The target is a DUF3977 family protein, or possibly one domain of it, and the binder is a 123-residue nanobody. The site is a stretch of beta strands and neighboring loops, where hydrophobic side chains lie among charged ones.

Target sequence: MKKIYAEIGFGNDTFLSTEIEEDDNEYRMAKFMIPKKIKGIYFRFWIFKRVVILSSEKGLVFQRKDRNKLKILFGIQGTNDINN

Starting nanobody: EVQLVESGGGLVKPGGSLRLSCAASGFTFSSYNMAWFRQAPGKEREFVSAIFTDGTTAYARSVKGRFTISRDNAKNSLYLQMNSLRAEDTAVYYCAAADPKNQFVFASEAKYWGQGTLVTVSS

Backbone model:
Amino acid sequence: MKKIYAEIGFGNDTFLSTEIEEDDNEYRMAKFMIPKKIKGIYFRFWIFKRVVILSSEKGLVFQRKDRNKLKILFGIQGTNDINN
Amino acid sequence: EVQLVESGGGLVKPGGSLRLSCAASGFTFSSYNMAWFRQAPGKEREFVSAIFTDGTTAYARSVKGRFTISRDNAKNSLYLQMNSLRAEDTAVYYCAAADPKNQFVFASEAKYWGQGTLVTVSS
């Protein structure tokens, strides 16, 4: 399963970032690369141990984490693979 | 006629190093994103590393910090320096070129493939 997450914002290693997940492998590049097939958009806020995600596909999602972080991200998720 | 020819594979002990080369001909090398893939026996071909036309690089998590991809556009050559090799790095390594219009180097996006070079990491 191949998934693309193109992200802009604070908290990743770079301001512009794209993560690609390919089966059990993942890699990230310092580029904002919009997927050919857009499946959704999201805002992701991780402040201390709390995560709030506002997602076009899932609506409002709340999570708790064990780690303190600060992330403020806008993302586009999708795929380039028509078989996904 | 396009050709990608890998070389530099061989047998090496764990912890050792190898440098793979890929000689390209028949296309405008500097305009293509280039990548290394590998395939271990009984497994699917997997992404190893890519180098984009703008110089951006990407590495699979399992090789990051140990492998270094590079290219020499004047020599039409792609390289993979492999350090701190492990038994799980044993595979056939493939050079691949992605169509200039593609931003990603998935295996399905590769336009040209080399024949592969075998790397065996064993005591």
């Amino acid at each position: 399963m191949k998934k693309i997450y193109a992200e802009i914002g604070f908290g990743n290693d770079t301001f512009l970032s794209t993560e690609i997940e390919e089966d059990d492998n993942e890699y990230r590049m310092a580029k904002f690369m919009i997927p050919k097939k857009i499946k959704g958009i999201y805002f992701r806020f991780w402040i201390f141990k709390r995560v709030v995600i506002l997602s076009s596909e899932k609506g409002l999602v709340f999570q708790r984490k064990d780690r303190n972080k600060l992330k403020i991200l806008f993302g586009i998720q999708g795929t380039n693979d028509i078989n996904n | 006629e396009v050709q990608l020819v890998e070389s530099g594979g061989g047998l090496v002990k764990p912890g050792g190093s190898l440098r793979l080369s890929c000689a390209a001909s028949g296309f405008t090398f500097s305009s293509y994103n280039m990548a290394w893939f590998r395939q271990a026996p009984g497994k699917e071909r997997e992404f190893v590393s890519a180098i984009f036309t703008d110089g951006t690089t990407a590495y699979a998590r399992s090789v990051k910090g140990r492998f270094t991809i590079s290219r020499d556009n004047a020599k039409n050559s792609l390289y993979l320096q492999m350090n701190s090799l492990r038994a799980e790095d044993t595979a056939v390594y493939y050079c691949a070129a992605a169509d200039p219009k593609n931003q990603f180097v998935f295996a399905s996006e590769a336009k040209y493939w080399g024949q592969g070079t075998l790397v065996t990491v064993s005591s």

Numbering runs sequentially along each chain, not by an antibody scheme. Believable as they may look, the structures and binding effects here are all computed, not measured.

At the start, the binder's CDR3 loop sets F104 against target I4, T18, I20, M29, M33 and N80. Binder F47 and F52 rest on target Y27 and M29, while binder D54 and R61 form salt bridges with target K31 and E26. A script picks the mutations, and each trial is built on and compared with the running best.

What happens with A to G at position 58 and K to T at position 101? A58, in CDR2, rests on target Y27, while K101, in CDR3, has no lasting contact. The variant is predicted to bind better and becomes the running best. G58 grazes target Y27, R28 and M29, and T101 brushes target K36. Binder Q103 gains a hydrogen bond to target N80, and binder E44 no longer sits near the like-charged target D23. A small resettling may explain the gain, though neither mutation can be credited alone.

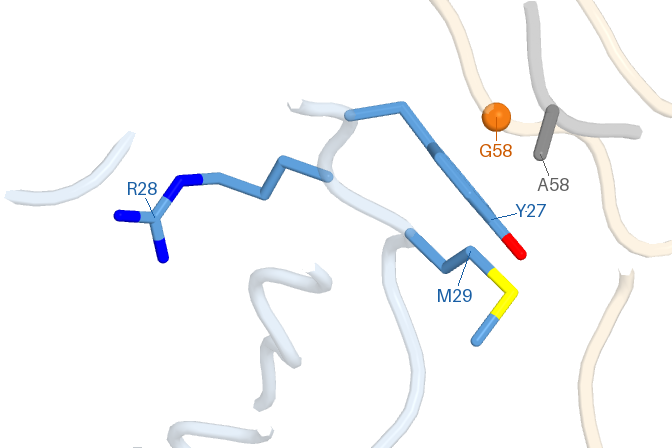
A to G at position 58 near target Y27, R28 and M29, with the old side chain gray, the new one orange and target residues blue. Each close-up shows one of several predicted models, with close polar atoms joined by dashes; the text counts only contacts that most of the models share.

How about T to R at position 56 with K to Q at position 111? T56, in CDR2, lies against target K31, and K111, in CDR3, has no regular partner. The pair underperforms badly in silico, with no reliable placement on the target. Arginine may be repelled by the positive K31.

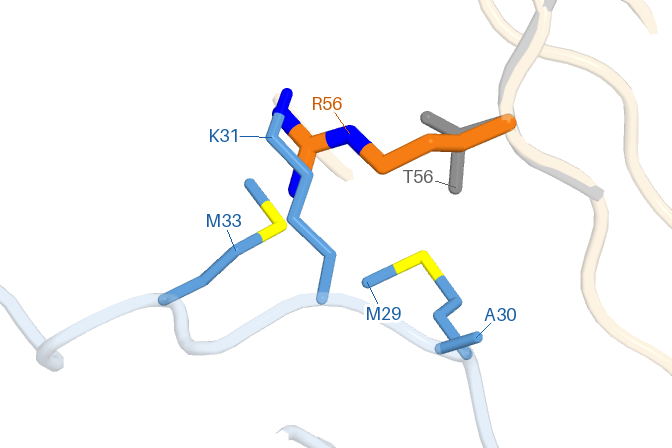
T to R at position 56, overlaid on the earlier pose, near target M29, A30, K31 and M33.

What of F to P at position 104 and S to F at position 108, both in CDR3? F104 covers the hydrophobic patch around target I20 and M33, and S108 hydrogen-bonds to target K2 and E22. By the model, this variant is far less likely to bind. Its position is uncertain, but proline probably cannot cover the patch, and phenylalanine lacks serine's hydrogen-bonding hydroxyl.

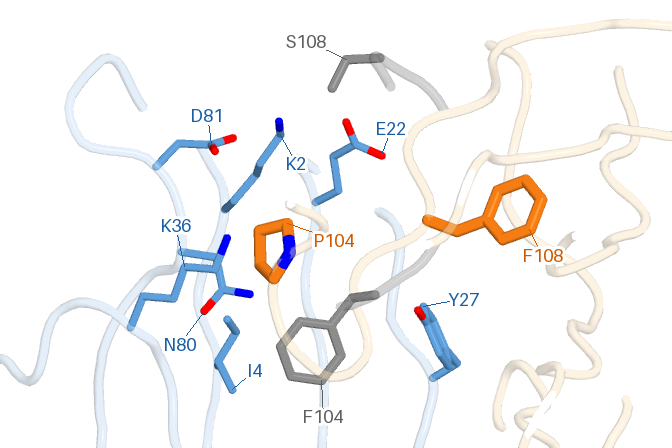
F to P at position 104 and S to F at position 108, overlaid on the earlier pose, near target K2, I4, E22 and N80.

How do D to R at position 54 and F to M at position 106 fare? D54, in CDR2, pairs with target K31, and F106, in CDR3, contacts target K2, I20 and E22. The design is predicted to bind far worse, and no clear pose emerges. Reversing the charge could turn attraction into repulsion, and losing the ring could loosen the packing.

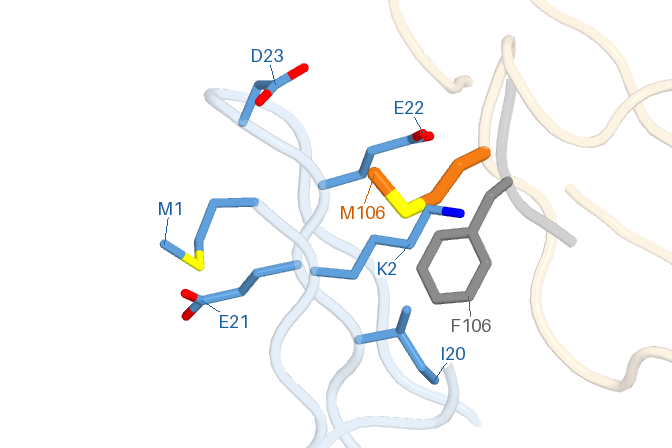
F to M at position 106, overlaid on the earlier pose, near target K2, I20 and E22.

What does Q to A at position 103 do? This CDR3 glutamine leans on target M33 and hydrogen-bonds to target N80 and the backbone of I34. The variant underperforms in silico and cannot be placed with confidence. Alanine's methyl group makes no hydrogen bonds, which likely accounts for the loss.

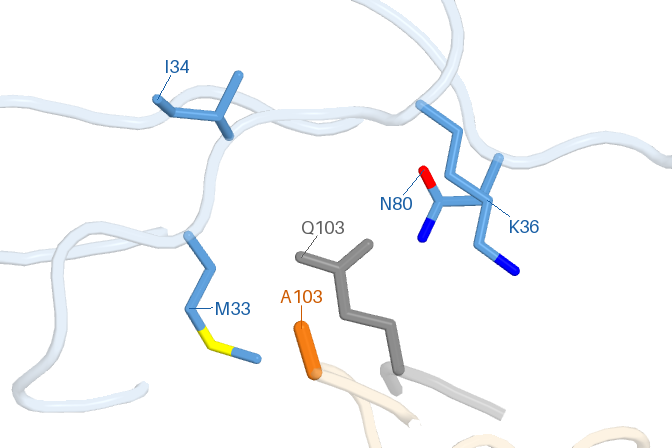
Q to A at position 103 near target M33, I34 and N80.

And Q to E at position 103 together with F to Y at position 104? Both old residues touch target M33 and N80, with F104 extending across the hydrophobic patch. The result is less likely to bind, by the model, and its contacts are unresolved. Glutamate gives up a hydrogen-bond donor and tyrosine brings a hydroxyl to a greasy surface, so either could be responsible.

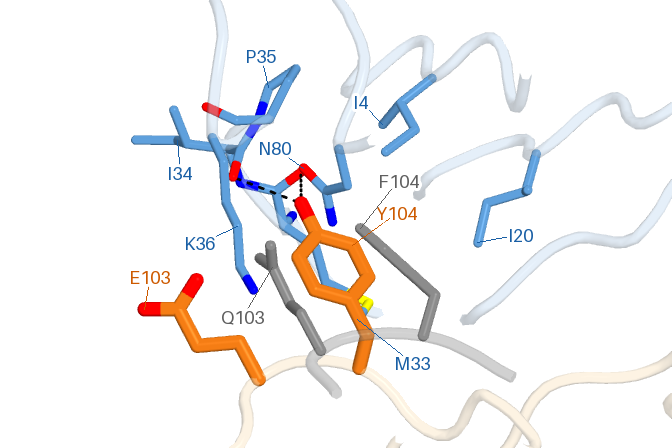
Q to E at position 103 and F to Y at position 104 near target I4, I20, M33 and N80.

What follows from F to H at position 104 and S to N at position 108? F104 sits on the hydrophobic patch, and S108 bonds to target K2 and E22. This design is predicted to bind much worse, without a dependable pose. Histidine may be too polar for the patch, and asparagine may not reproduce serine's bonding geometry.

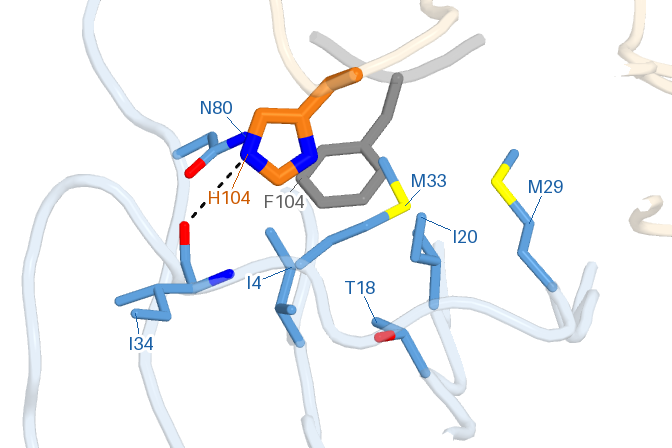
F to H at position 104 near target I4, T18, I20, M29 and M33.

What about S to E at position 108 alone? The serine hydrogen-bonds to both the positive K2 and the negative E22 of the target. The variant outperforms the running best in silico and replaces it. E108 forms a salt bridge with K2, which plausibly outweighs its closeness to E22. Elsewhere, binder F47 trades target N25 for M29, binder F52 adds target K31 and M33, and binder T56 eases off K31.

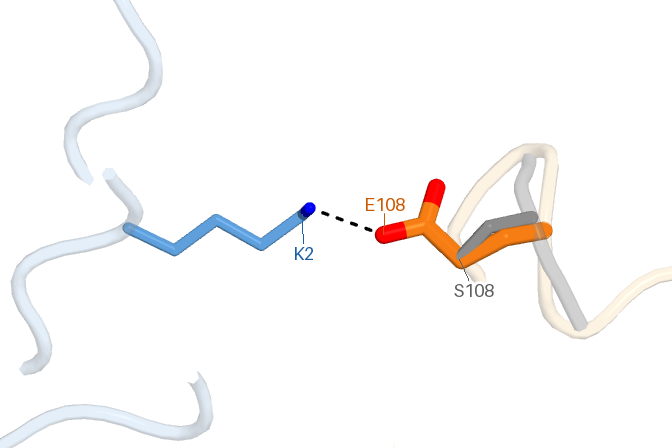
S to E at position 108 near target K2, with the old binder overlaid on the new pose.

How does F to W at both positions 52 and 106 turn out? F52, in CDR2, now lies on target M29, K31 and M33, and F106 on target K2, I20 and Y27. By the model, the variant is much less likely to bind. No trustworthy pose results, perhaps because one or both spaces are too tight for tryptophan.

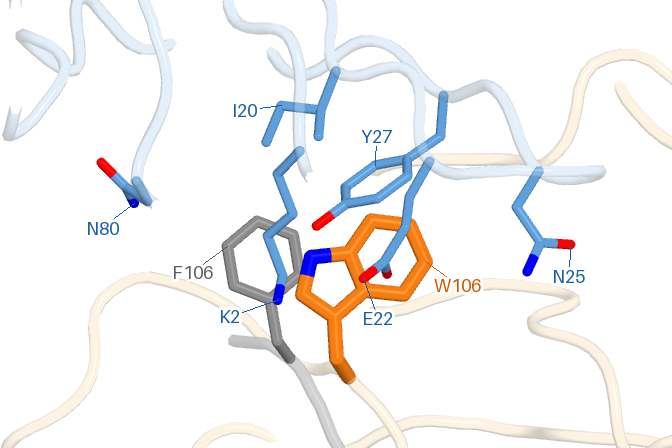
F to W at position 106 near target K2, I20, E22 and Y27.

What comes of G to D at position 58 and E to I at position 108? G58 skims target R28 and M29, and E108 pairs with target K2. The design underperforms by a wide margin in silico, leaving its placement unclear. Isoleucine cannot keep the salt bridge, and aspartate may crowd the target strand.

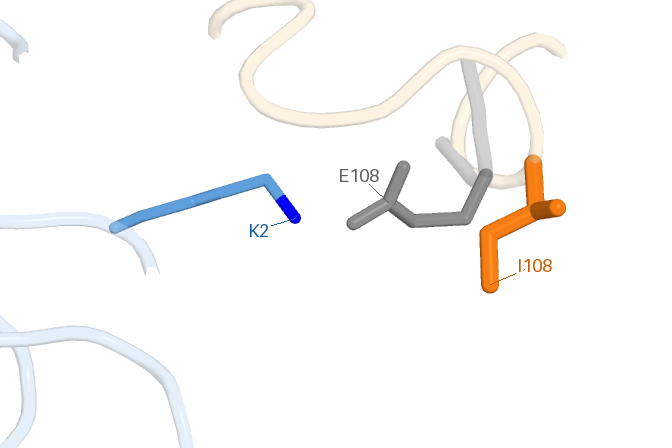
E to I at position 108, overlaid on the earlier pose, near target K2.

What is the effect of T to S at position 57 and V to P at position 105? T57, in CDR2, shares a backbone hydrogen bond with target A30, while V105, in CDR3, has no persistent contact. The variant is predicted to bind better, and both mutations carry forward. S57 keeps the backbone bond and P105 settles against target M29, though binder Q103 loses its bond to target I34. Proline may help by adding packing and stiffening the loop, but its share is not isolated.

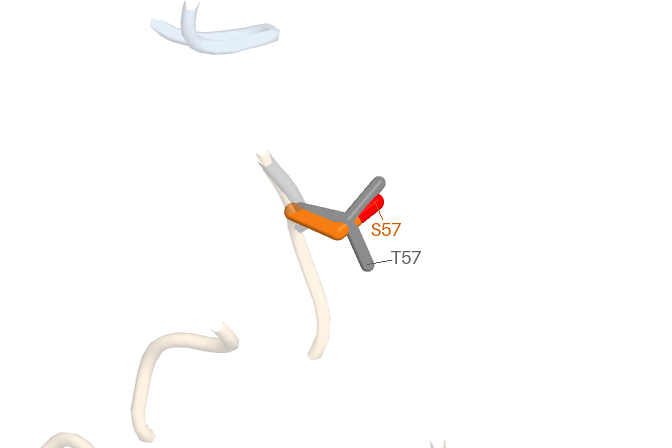
T to S at position 57, with no target residue close enough to draw.

How about T to D at position 56 and F to E at position 104? T56 lightly touches target A30 and K31, and F104 covers target I4, I20, M33 and N80. This pair is far less likely to bind, by the model, and has no settled pose. Putting a charge on the hydrophobic patch is the likeliest cost.

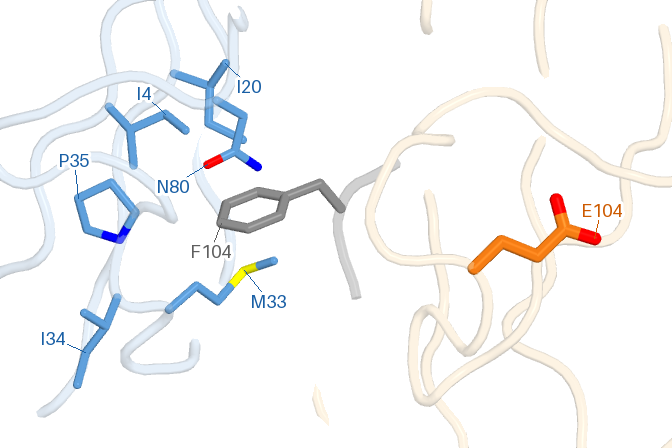
F to E at position 104, overlaid on the earlier pose, near target I4, I20, M33 and N80.

What if F to E at position 104 comes with Y to T at position 59? F104 holds the same patch, and Y59, in CDR2, bonds backbone to backbone with target R28. The design is predicted to bind far worse, again with uncertain placement. The shared glutamate is the natural suspect, although threonine could also disturb the backbone pairing.

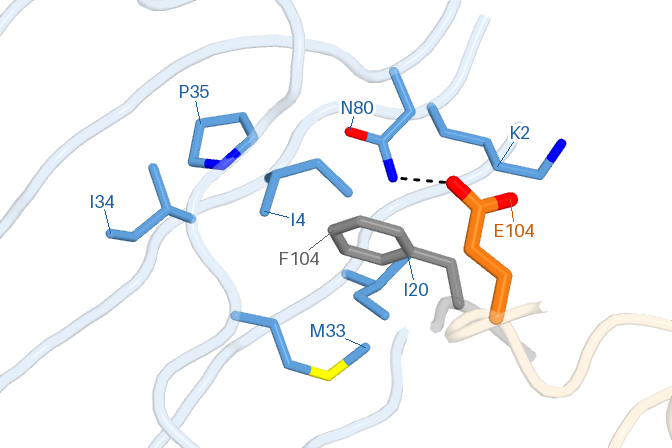
F to E at position 104 near target K2, I4, I20, M33 and N80.

What does E to D at position 109 bring? This CDR3 residue makes no stable contact with the target. The variant underperforms in silico. D109 makes none either, but binder F52 loses target M33 and binder F104 loses target I4, while binder A60 and F106 gain target Y27 and E22. The shorter side chain may shift the loop indirectly.

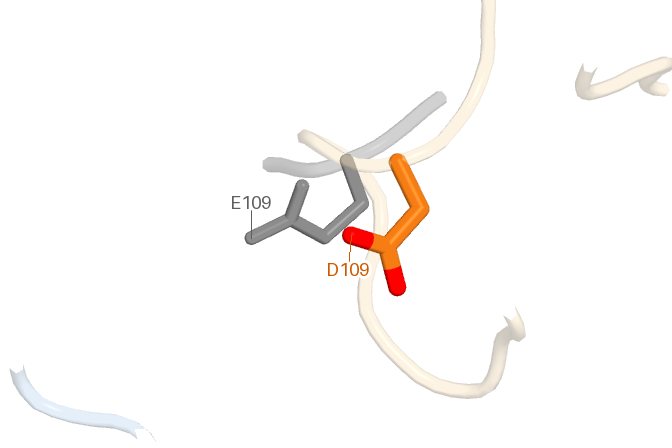
E to D at position 109, with no target residue close enough to draw.

What of N to A at position 102 and A to M at position 110? Neither CDR3 residue steadily touches the target. The variant is more likely to bind, by the model, and becomes the running best. The new residues also lack steady partners, so the contacts do not explain the gain.

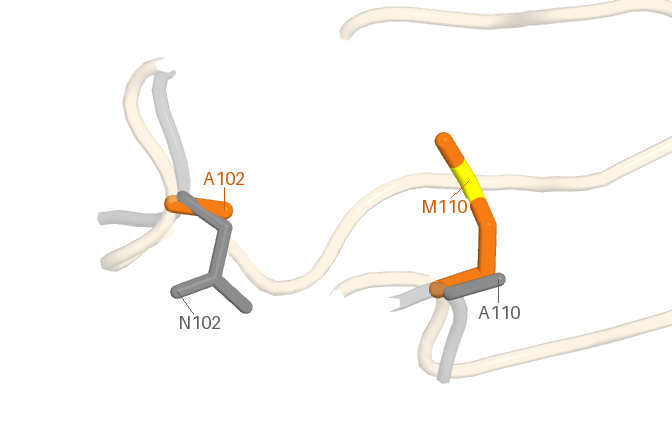
N to A at position 102 and A to M at position 110, with no target residue close enough to draw.

How does P to W at position 105 fare? The proline rests on target M29. This variant is predicted to bind far worse. W105 still meets M29, and binder Q103 regains its bond to the target I34 backbone, so the contacts offer no explanation. Tryptophan's bulk or the loss of proline's rigidity may be to blame.

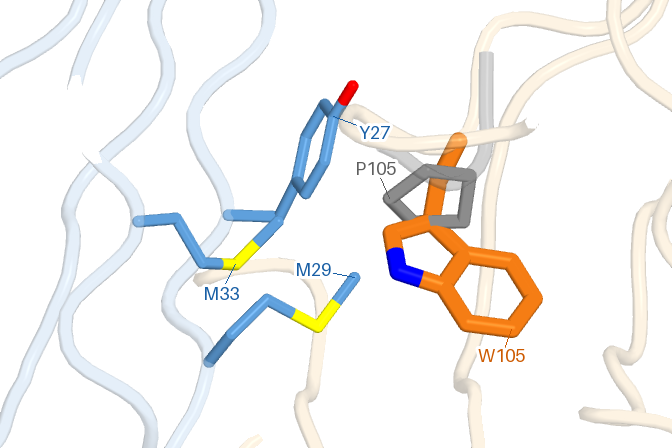
P to W at position 105 near target Y27, M29 and M33.

The overall best carries the new residues S57, G58, T101, A102, P105, E108 and M110. It is predicted to bind far better than the start, with a confidently modelled interface.

Final nanobody: EVQLVESGGGLVKPGGSLRLSCAASGFTFSSYNMAWFRQAPGKEREFVSAIFTDGTSGYARSVKGRFTISRDNAKNSLYLQMNSLRAEDTAVYYCAAADPTAQFPFAEEMKYWGQGTLVTVSS

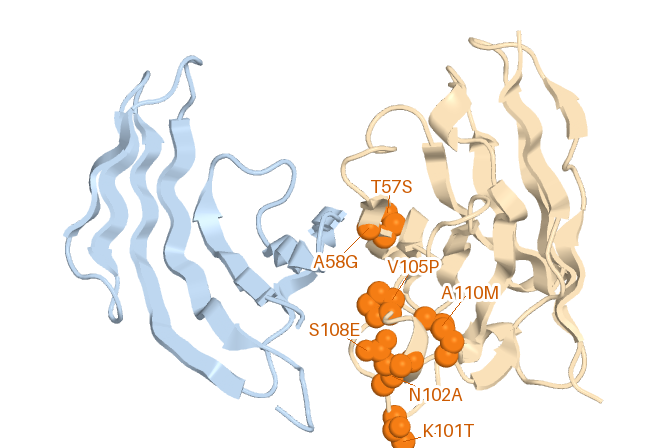
The final complex, with the target pale blue, the binder pale orange and side chains that differ from the start as orange spheres.

The predictions favor a binder with a hydrophobic center: F104 on target I4, I20, M33 and N80, and F106 on target K2, I20, Y27 and N80, with binder F47, F52 and P105 gathered around target M29. Alongside, binder S57, Y59 and R61 bond backbone to backbone with target A30, R28 and E26. Complementary charges complete the interface, with binder D54 and E108 meeting target K31 and K2, and binder R61 and K64 meeting target E26 and D13.

Single mutations in the binder favor glutamine over alanine at 103, proline over tryptophan at 105, glutamate over serine at 108 and glutamate over aspartate at 109. Paired mutations argue, less directly, against polar residues or proline at 104, larger rings at 52 and 106, and positive charge beside target K31.